A histidine near the start of a helix, beside a loop carrying a phenylalanine, marks a largely helical site on a zinc-ribbon domain-containing protein from the Terrabacteria group. The binder is a nanobody, numbered sequentially along its chain, and every edit is made to it. All structures and binding effects described here are computed estimates that await experimental confirmation.

Target sequence: MQVCPVCGTEAKDEAKFCAECGASFAADEKRSTSEAIIAMAAEYEAAVRDNPGNTAARYDLGLARMYEHKWAKAAEQFQKVIELEPGFAHAHANLSVCHSRLGQPERAMDEIEQAIKLDPSKKRYRKVKRQLEGRTH

Starting nanobody: QVQLAESGGGLVQPGGSLRLSCSASGGWDDLDTMGWYRQAPGKQRELVASIFDDGRTFTNYADSVKGRFTISRDNVEKRVYLEMNNLKPEDTAVYYCNAFGRFSIYWGQGTQVTVSS

The two are predicted to dock like this:
Amino acid sequence: MQVCPVCGTEAKDEAKFCAECGASFAADEKRSTSEAIIAMAAEYEAAVRDNPGNTAARYDLGLARMYEHKWAKAAEQFQKVIELEPGFAHAHANLSVCHSRLGQPERAMDEIEQAIKLDPSKKRYRKVKRQLEGRTH
Amino acid sequence: QVQLAESGGGLVQPGGSLRLSCSASGGWDDLDTMGWYRQAPGKQRELVASIFDDGRTFTNYADSVKGRFTISRDNVEKRVYLEMNNLKPEDTAVYYCNAFGRFSIYWGQGTQVTVSS
């Protein structure tokens, strides 16, 4: 028998979660980042296939593609997000990163400037622009 | 480094409600889309809901939970919630909070939700 560290409920030694409060008993279980990204990409691909106009699913698929280092495929998704929602500032910022990774610095600058125009208060966008300027001087 | 922690799971009867909470420490401002995934025994982890908020809110829901589950995000308290209503036995799973960060994708350890009479 083991005891839940959150609520004190007794559980079998082989239990992975507390039946009463849902707390995990796993202390050191780690998941591979690659396995997590593959699972996420598959789910978002299915959502986009089922509804091609789903902006949120396309945006999330673009994020998954970025973490897979599939920059061209990520750019494709962020471009579609922008076509559906032109005011989506963070999609422009992520597309800028993709263009930079693809060796397209002029397109990258255009997109990050658009993101800054849409949300001038976002520190993250100015950081991306500064990094891009460091590469193109 | 961001750490995600889920709470609010447990045992509930069919038709019942639960509210899952996910807290983030160590880097909230760098997080992009956050969300909830679930994994039933012997099945692949599947999307439940995701949320992005940059002044406008963008959400995505699995078809199986639309109208019953609501995702929300509190940037002041640095939490993401999943309000689950009209729970069904097929909602039984481990629920994982996740977040896209600047350099990593973050996952919580999970919280068990069991819908059983």

The first mutant changes phenylalanine 100 to tyrosine and arginine 102 to tyrosine, both in CDR3. Phe100 packs on the target's Met40, Leu63 and Tyr67, while Arg102 hydrogen-bonds to Tyr67 through its backbone and lies near the like charge of Lys127. Applied to the starting design, the pair is predicted to strongly disfavor binding. No reliable pose emerges. A hydroxyl may suit the greasy patch under position 100 poorly, though either edit could be responsible.

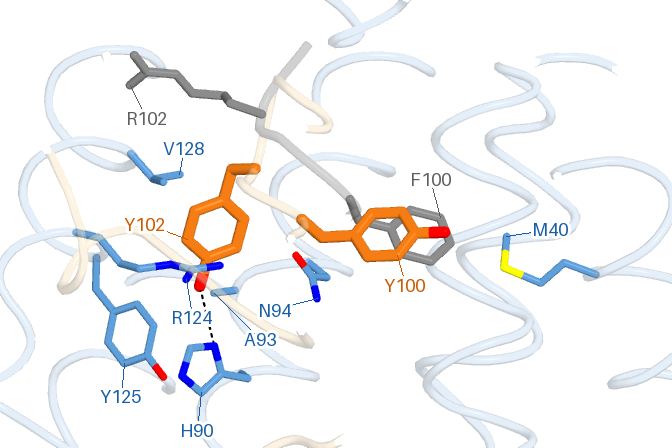
Arginine 102 to tyrosine and phenylalanine 100 to tyrosine near target Met40, His90 and Arg124, with old side chains gray, new ones orange and target residues blue. In every panel, a dashed line is a polar contact in that particular model; the discussion ignores those that don't recur across predictions.

The starting design remains the current lead, and the next mutant changes aspartate 30 to glutamine and isoleucine 105 to tyrosine. The backbone of Asp30, in CDR1, bonds to the target's Arg124, and Ile105, in CDR3, rests on Ile37, Met40 and Tyr67. These edits, when placed in the current lead, shift predicted binding very unfavorably. The complex cannot be modelled with confidence, perhaps because a ring crowds the space that isoleucine fills.

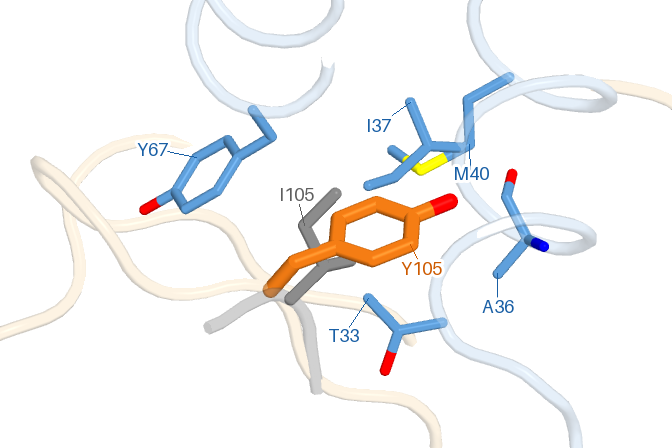
Isoleucine 105 to tyrosine, laid onto the earlier pose, with target Ile37, Met40 and Tyr67.

Threonine 33 to leucine comes with isoleucine 105 to leucine. Thr33, in CDR1, packs on and hydrogen-bonds to the target's Asp60, and Ile105 covers the patch around Met40. The direction of predicted binding is steeply downward, with no dependable pose. Leucine cannot bond to a carboxylate, which offers one explanation, but the altered branching at 105 may also matter.

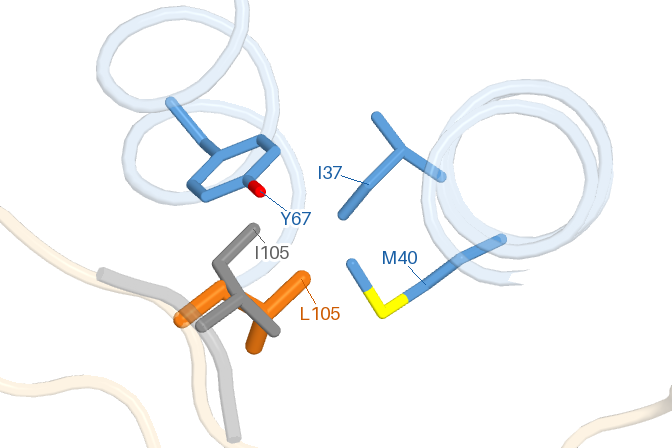
Isoleucine 105 to leucine, with target Ile37, Met40 and Tyr67.

Another mutant pairs aspartate 32 to glutamate with isoleucine 105 to serine. Asp32, in CDR1, bonds to the target's Tyr59 and His90 and packs on Tyr59 and Leu63, while Ile105 supplies nonpolar contact. With these edits, the binder is expected to grip the target far worse. Its placement becomes uncertain, plausibly because glutamate overreaches the polar partners or serine leaves the greasy patch uncovered.

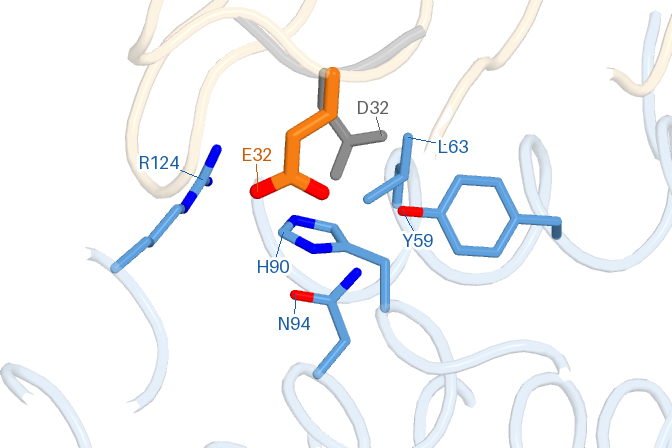
Aspartate 32 to glutamate, laid onto the earlier pose, with target Tyr59, Leu63 and His90.

Phenylalanine 52 to leucine is combined with phenylalanine 103 to glutamate. Phe52, in CDR2, sits against the target's Tyr59, Phe88 and His90, whereas Phe103, in CDR3, only grazes Tyr67. If both edits were made, binding would be expected to improve greatly, and this mutant becomes the current lead. Leu52 keeps the same partners and Glu103 stays peripheral, but the binder's Asp30 and Asp32 gain salt bridges to the target's Lys127 and Arg124, respectively. A smaller residue at 52 may let CDR1 settle against these basic residues, although the two edits are not separated.

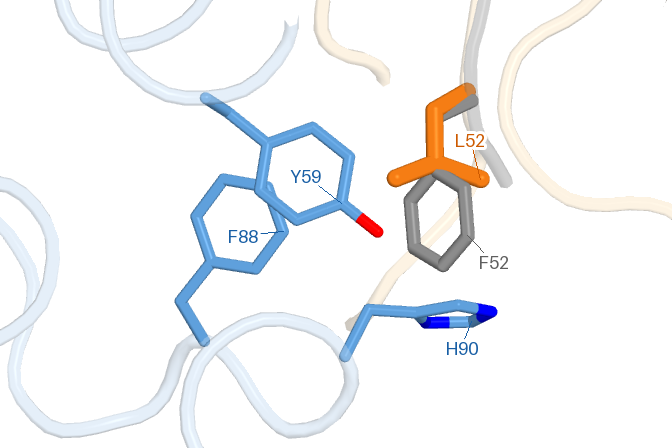
Phenylalanine 52 to leucine, with target Tyr59, Phe88 and His90.

The following mutant changes aspartate 32 to histidine and serine 104 to tryptophan. Asp32 now bonds to the target's Tyr59 and Asn94 as well as pairing with Arg124, and Ser104, in CDR3, hardly reaches Tyr67. Applied to the current lead, the edits are predicted to disfavor binding heavily. No trustworthy complex results. Histidine gives up the charge that complements Arg124, and the bulk of tryptophan may add to the cost.

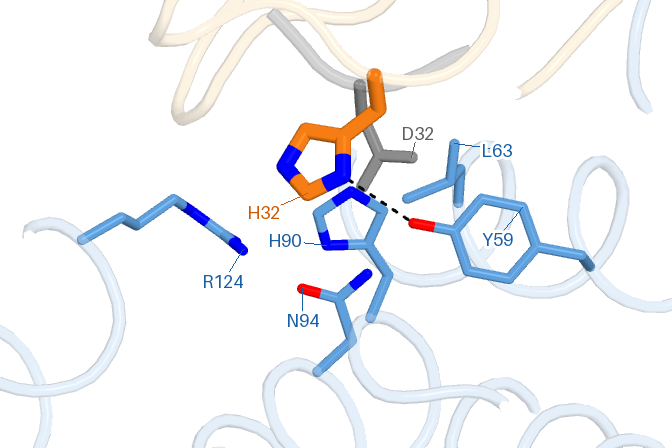
Aspartate 32 to histidine, with target Tyr59, Asn94 and Arg124.

In CDR2, aspartate 53 to glutamate accompanies threonine 59 to aspartate. The old residues merely brush the target's His90 and Ala56, respectively. The pair, when placed in the current lead, shifts computed binding unfavorably. Glu53 bonds to His90 and forms a salt bridge with the target's Lys122, while Asp59 has no stable partner. Contacts rearrange elsewhere, with the binder's Tyr37 losing its bond to Tyr44 and Leu52 leaving His90 for Ala56. The new bridge may therefore come at the expense of the wider fit.

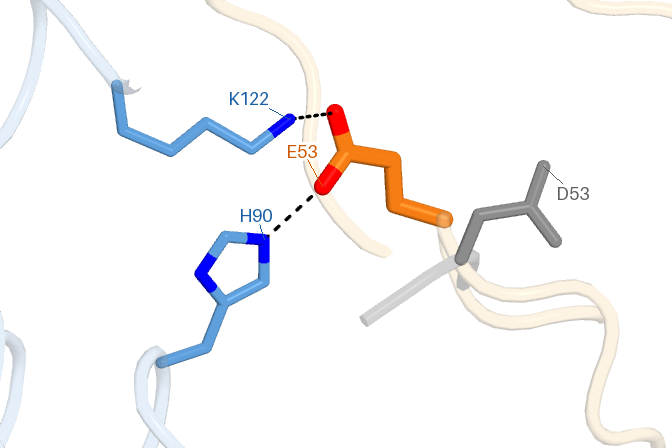
Aspartate 53 to glutamate, with target His90 and Lys122.

Aspartate 32 to tyrosine is then made alone, replacing the carboxylate held among the target's Tyr59, Asn94 and Arg124. Predicted binding moves sharply downward, and the model finds no convincing pose. Here the loss belongs to position 32. Together with the glutamate and histidine mutants, it suggests that this polar niche needs a side chain both short and acidic.

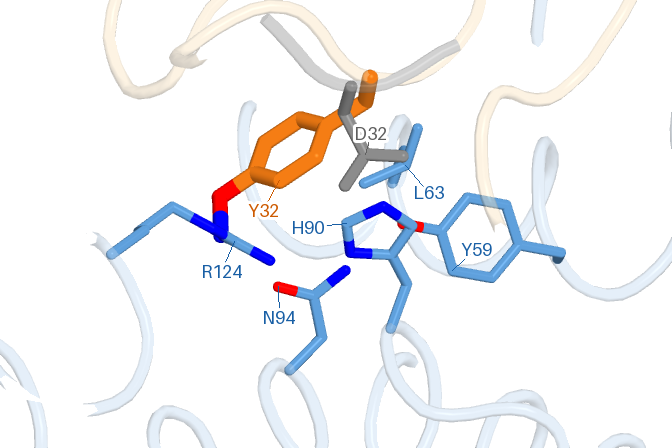
Aspartate 32 to tyrosine, with target Tyr59, Asn94 and Arg124.

Phenylalanine 100 to tyrosine returns alongside isoleucine 105 to lysine. Both original residues pack on the target's Met40 and Tyr67. With this pair, the binder is modelled to grip the target much worse. Its position is left unresolved, as might follow from bringing a hydroxyl and a charge onto a shared hydrophobic surface.

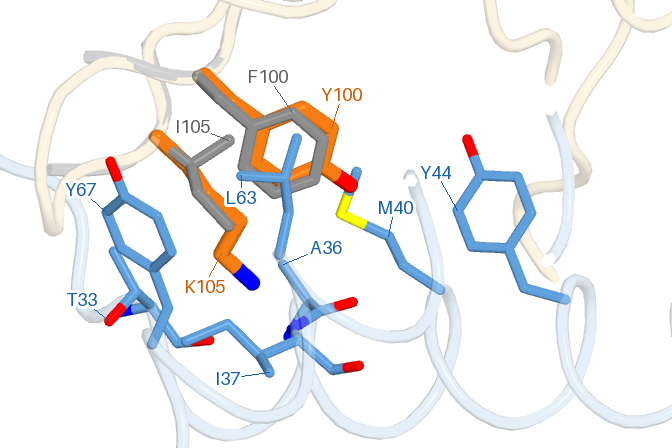
Isoleucine 105 to lysine and phenylalanine 100 to tyrosine, laid onto the earlier pose, with target Ile37, Met40, Leu63 and Tyr67.

A further CDR3 mutant changes asparagine 98 to arginine and isoleucine 105 to aspartate. Asn98 has only marginal contact with the target's Met40, on which Ile105 packs. If these edits were made, binding is predicted to be severely compromised. No credible pose is obtained, possibly because both charges would have to shed water beside methionine.

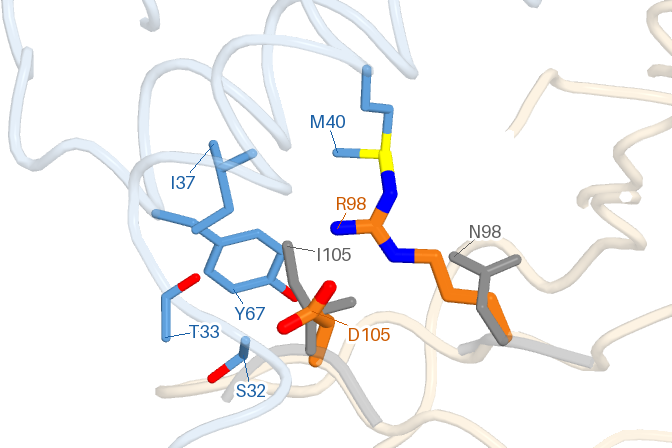
Isoleucine 105 to aspartate and asparagine 98 to arginine, with target Ile37, Met40 and Tyr67.

Leucine 52 to phenylalanine is joined by phenylalanine 100 to methionine. Leu52 lies on the target's Tyr59, Phe88 and His90, and Phe100 on Met40, Leu63 and Tyr67. Applied to the current lead, the combination strongly disfavors binding in the prediction, leaving the docking uncertain. Flexible methionine may be a poor substitute for a flat ring, but the restored bulk at 52 could equally be the cause.

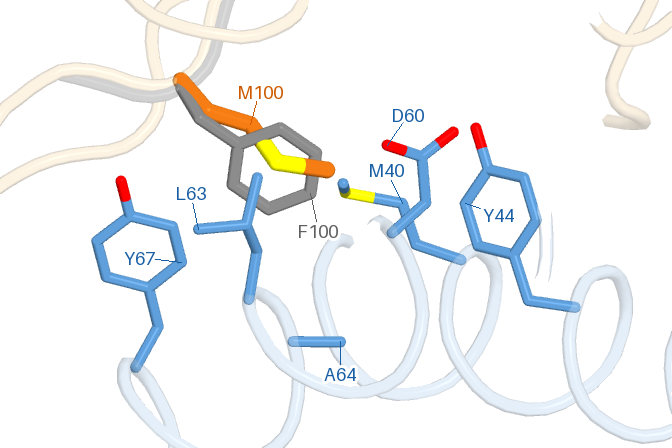
Phenylalanine 100 to methionine, with target Met40, Leu63 and Tyr67.

Leucine 52 to phenylalanine is next paired with serine 104 to glycine. Leu52 meets the target's aromatic cluster, and Ser104 skims Tyr67. These edits, when placed in the current lead, shift expected binding very unfavorably. Phe52 touches the same residues as leucine, and the binder's Phe100 adds contact with Ala64, but the salt bridges from Asp30 and Asp32 disappear. Having arrived with leucine and left with phenylalanine, they probably depend on position 52, though glycine could also loosen CDR3.

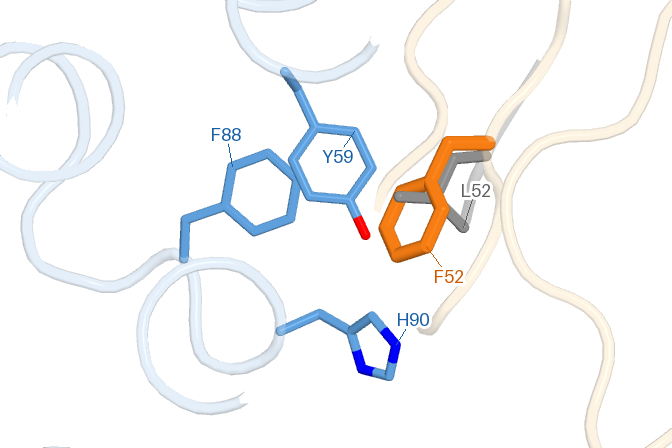
Leucine 52 to phenylalanine, with target Tyr59, Phe88 and His90.

Leucine 52 to isoleucine, made alone, changes only the branching of the side chain against the target's Tyr59, Phe88 and His90. The computed direction of binding is downward. Ile52 keeps Tyr59 and Phe88 but trades His90 for Ala56, suggesting that its shape fits less well with the loop as it stands.

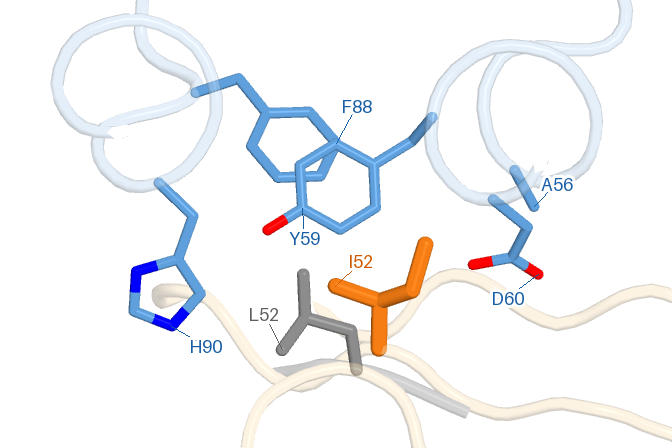
Leucine 52 to isoleucine, with target Ala56, Tyr59, Phe88 and His90.

Leucine 52 to isoleucine is then combined with aspartate 54 to serine. Beside Leu52 and its aromatic partners, Asp54 packs on the target's Phe88, Ala89 and His90, bonding to the backbone of the latter two and to the histidine itself. With both edits, the binder is predicted to grip the target better, and both pass into the current lead. Ser54 keeps the backbone bonds, and Ile52 now reaches His90. Since isoleucine alone lowers predicted binding, serine accounts for the recovery, perhaps by giving this version of the loop room to settle.

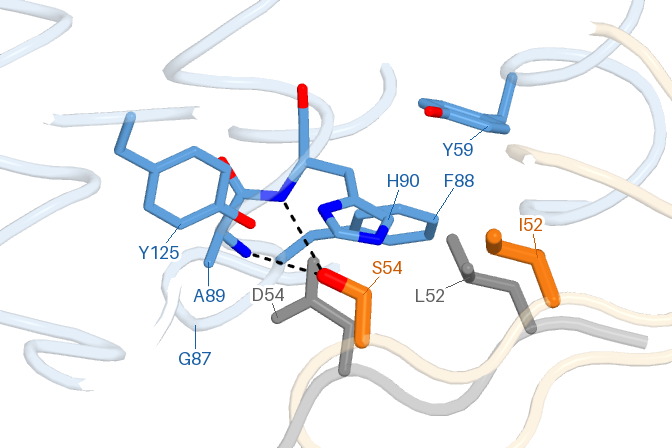
Aspartate 54 to serine and leucine 52 to isoleucine, with target Tyr59, Phe88, Ala89 and His90.

Threonine 33 to serine removes a methyl group from the residue that packs on and bonds to the target's Asp60. If this edit were made, binding would be expected to improve, and the current lead takes it up. Ser33 retains the hydrogen bond without the packing, while the binder's Ile52 moves from His90 to Ala56. The hydroxyl seems to be what matters, as the earlier leucine mutant also suggests. The exchange at Ile52 previously accompanied a loss, so it does not explain the gain.

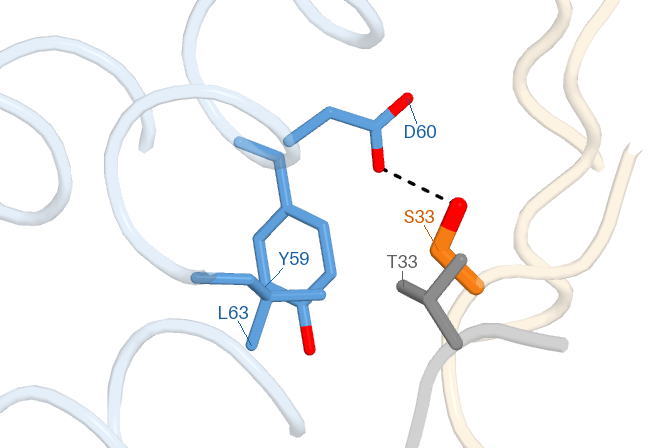
Threonine 33 to serine, with target Tyr59, Asp60 and Leu63.

Aspartate 53 to tryptophan comes with serine 54 to aspartate. Asp53 bonds to the target's His90 through its backbone, and Ser54 to the backbone of Ala89 and His90. Applied to the current lead, the pair is predicted to be roughly binding-neutral and is not kept. Trp53 scarcely meets His90 and Asp54 regains its former contacts, while the binder's Asp32 loses its bond to Asn94 and its bridge to Arg124. Gains and losses may cancel, and serine's advantage at 54 may depend on its neighbors.

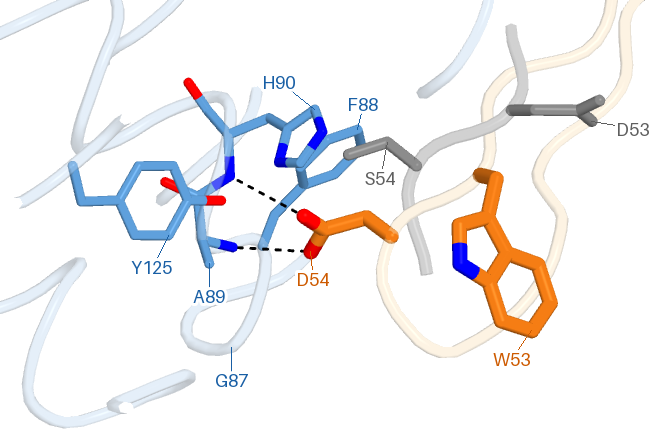
Serine 54 to aspartate and aspartate 53 to tryptophan, with target Phe88, Ala89 and His90.

Serine 104 to asparagine alters a residue at the fringe of the target's Tyr67. This edit, when placed in the current lead, leaves predicted binding about where it was and is not retained. Asn104 forms a backbone hydrogen bond to Tyr67, which presumably adds little at the edge of the interface.

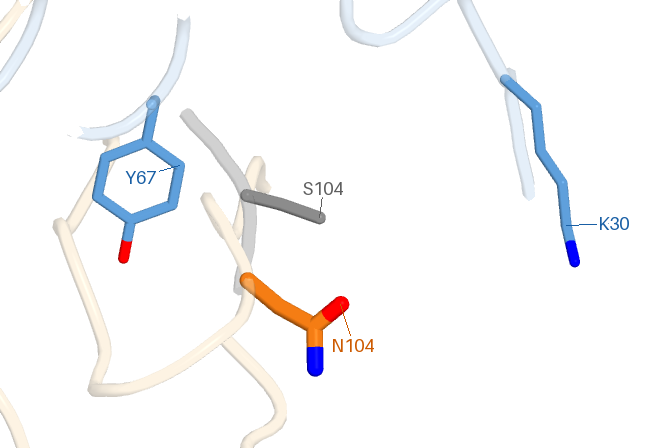
Serine 104 to asparagine, with target Lys30 and Tyr67.

The best design overall carries threonine 33 to serine, phenylalanine 52 to isoleucine, aspartate 54 to serine and phenylalanine 103 to glutamate. Its interface is modelled confidently, and its predicted binding is far better than that of the starting nanobody.

Final nanobody: QVQLAESGGGLVQPGGSLRLSCSASGGWDDLDSMGWYRQAPGKQRELVASIIDSGRTFTNYADSVKGRFTISRDNVEKRVYLEMNNLKPEDTAVYYCNAFGRESIYWGQGTQVTVSS

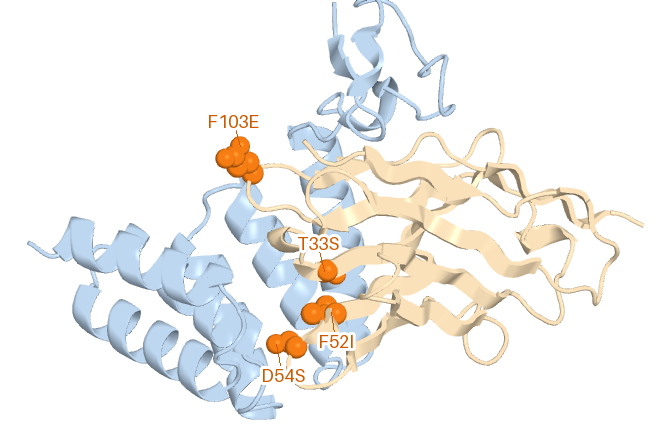
The whole final complex, with the target pale blue, the binder pale orange and side chains that differ from the start as orange spheres.

Against this target, the predictions favor a binder with a short acid at 32, facing the target's Tyr59, Asn94 and Arg124, and a small hydroxyl at 33 for Asp60. Against the target's Tyr59 and Phe88 they favor an aliphatic residue at 52, either leucine or isoleucine partnered by serine at 54, which bonds to the backbone of Ala89 and His90. The binder's Phe100 and Ile105 are best kept over the target's Met40 and Tyr67, although their replacements were all tested alongside other edits. Unedited binder residues complete the modelled interface, including Tyr37 and Leu47 on the target's Tyr44, and Arg56 and Phe58 at Glu85. The predictions argue against larger side chains at 32, a phenyl ring at 52 and polar or charged groups on the hydrophobic patch, and they give no reason to expect that an extra bond at the rim will by itself strengthen binding.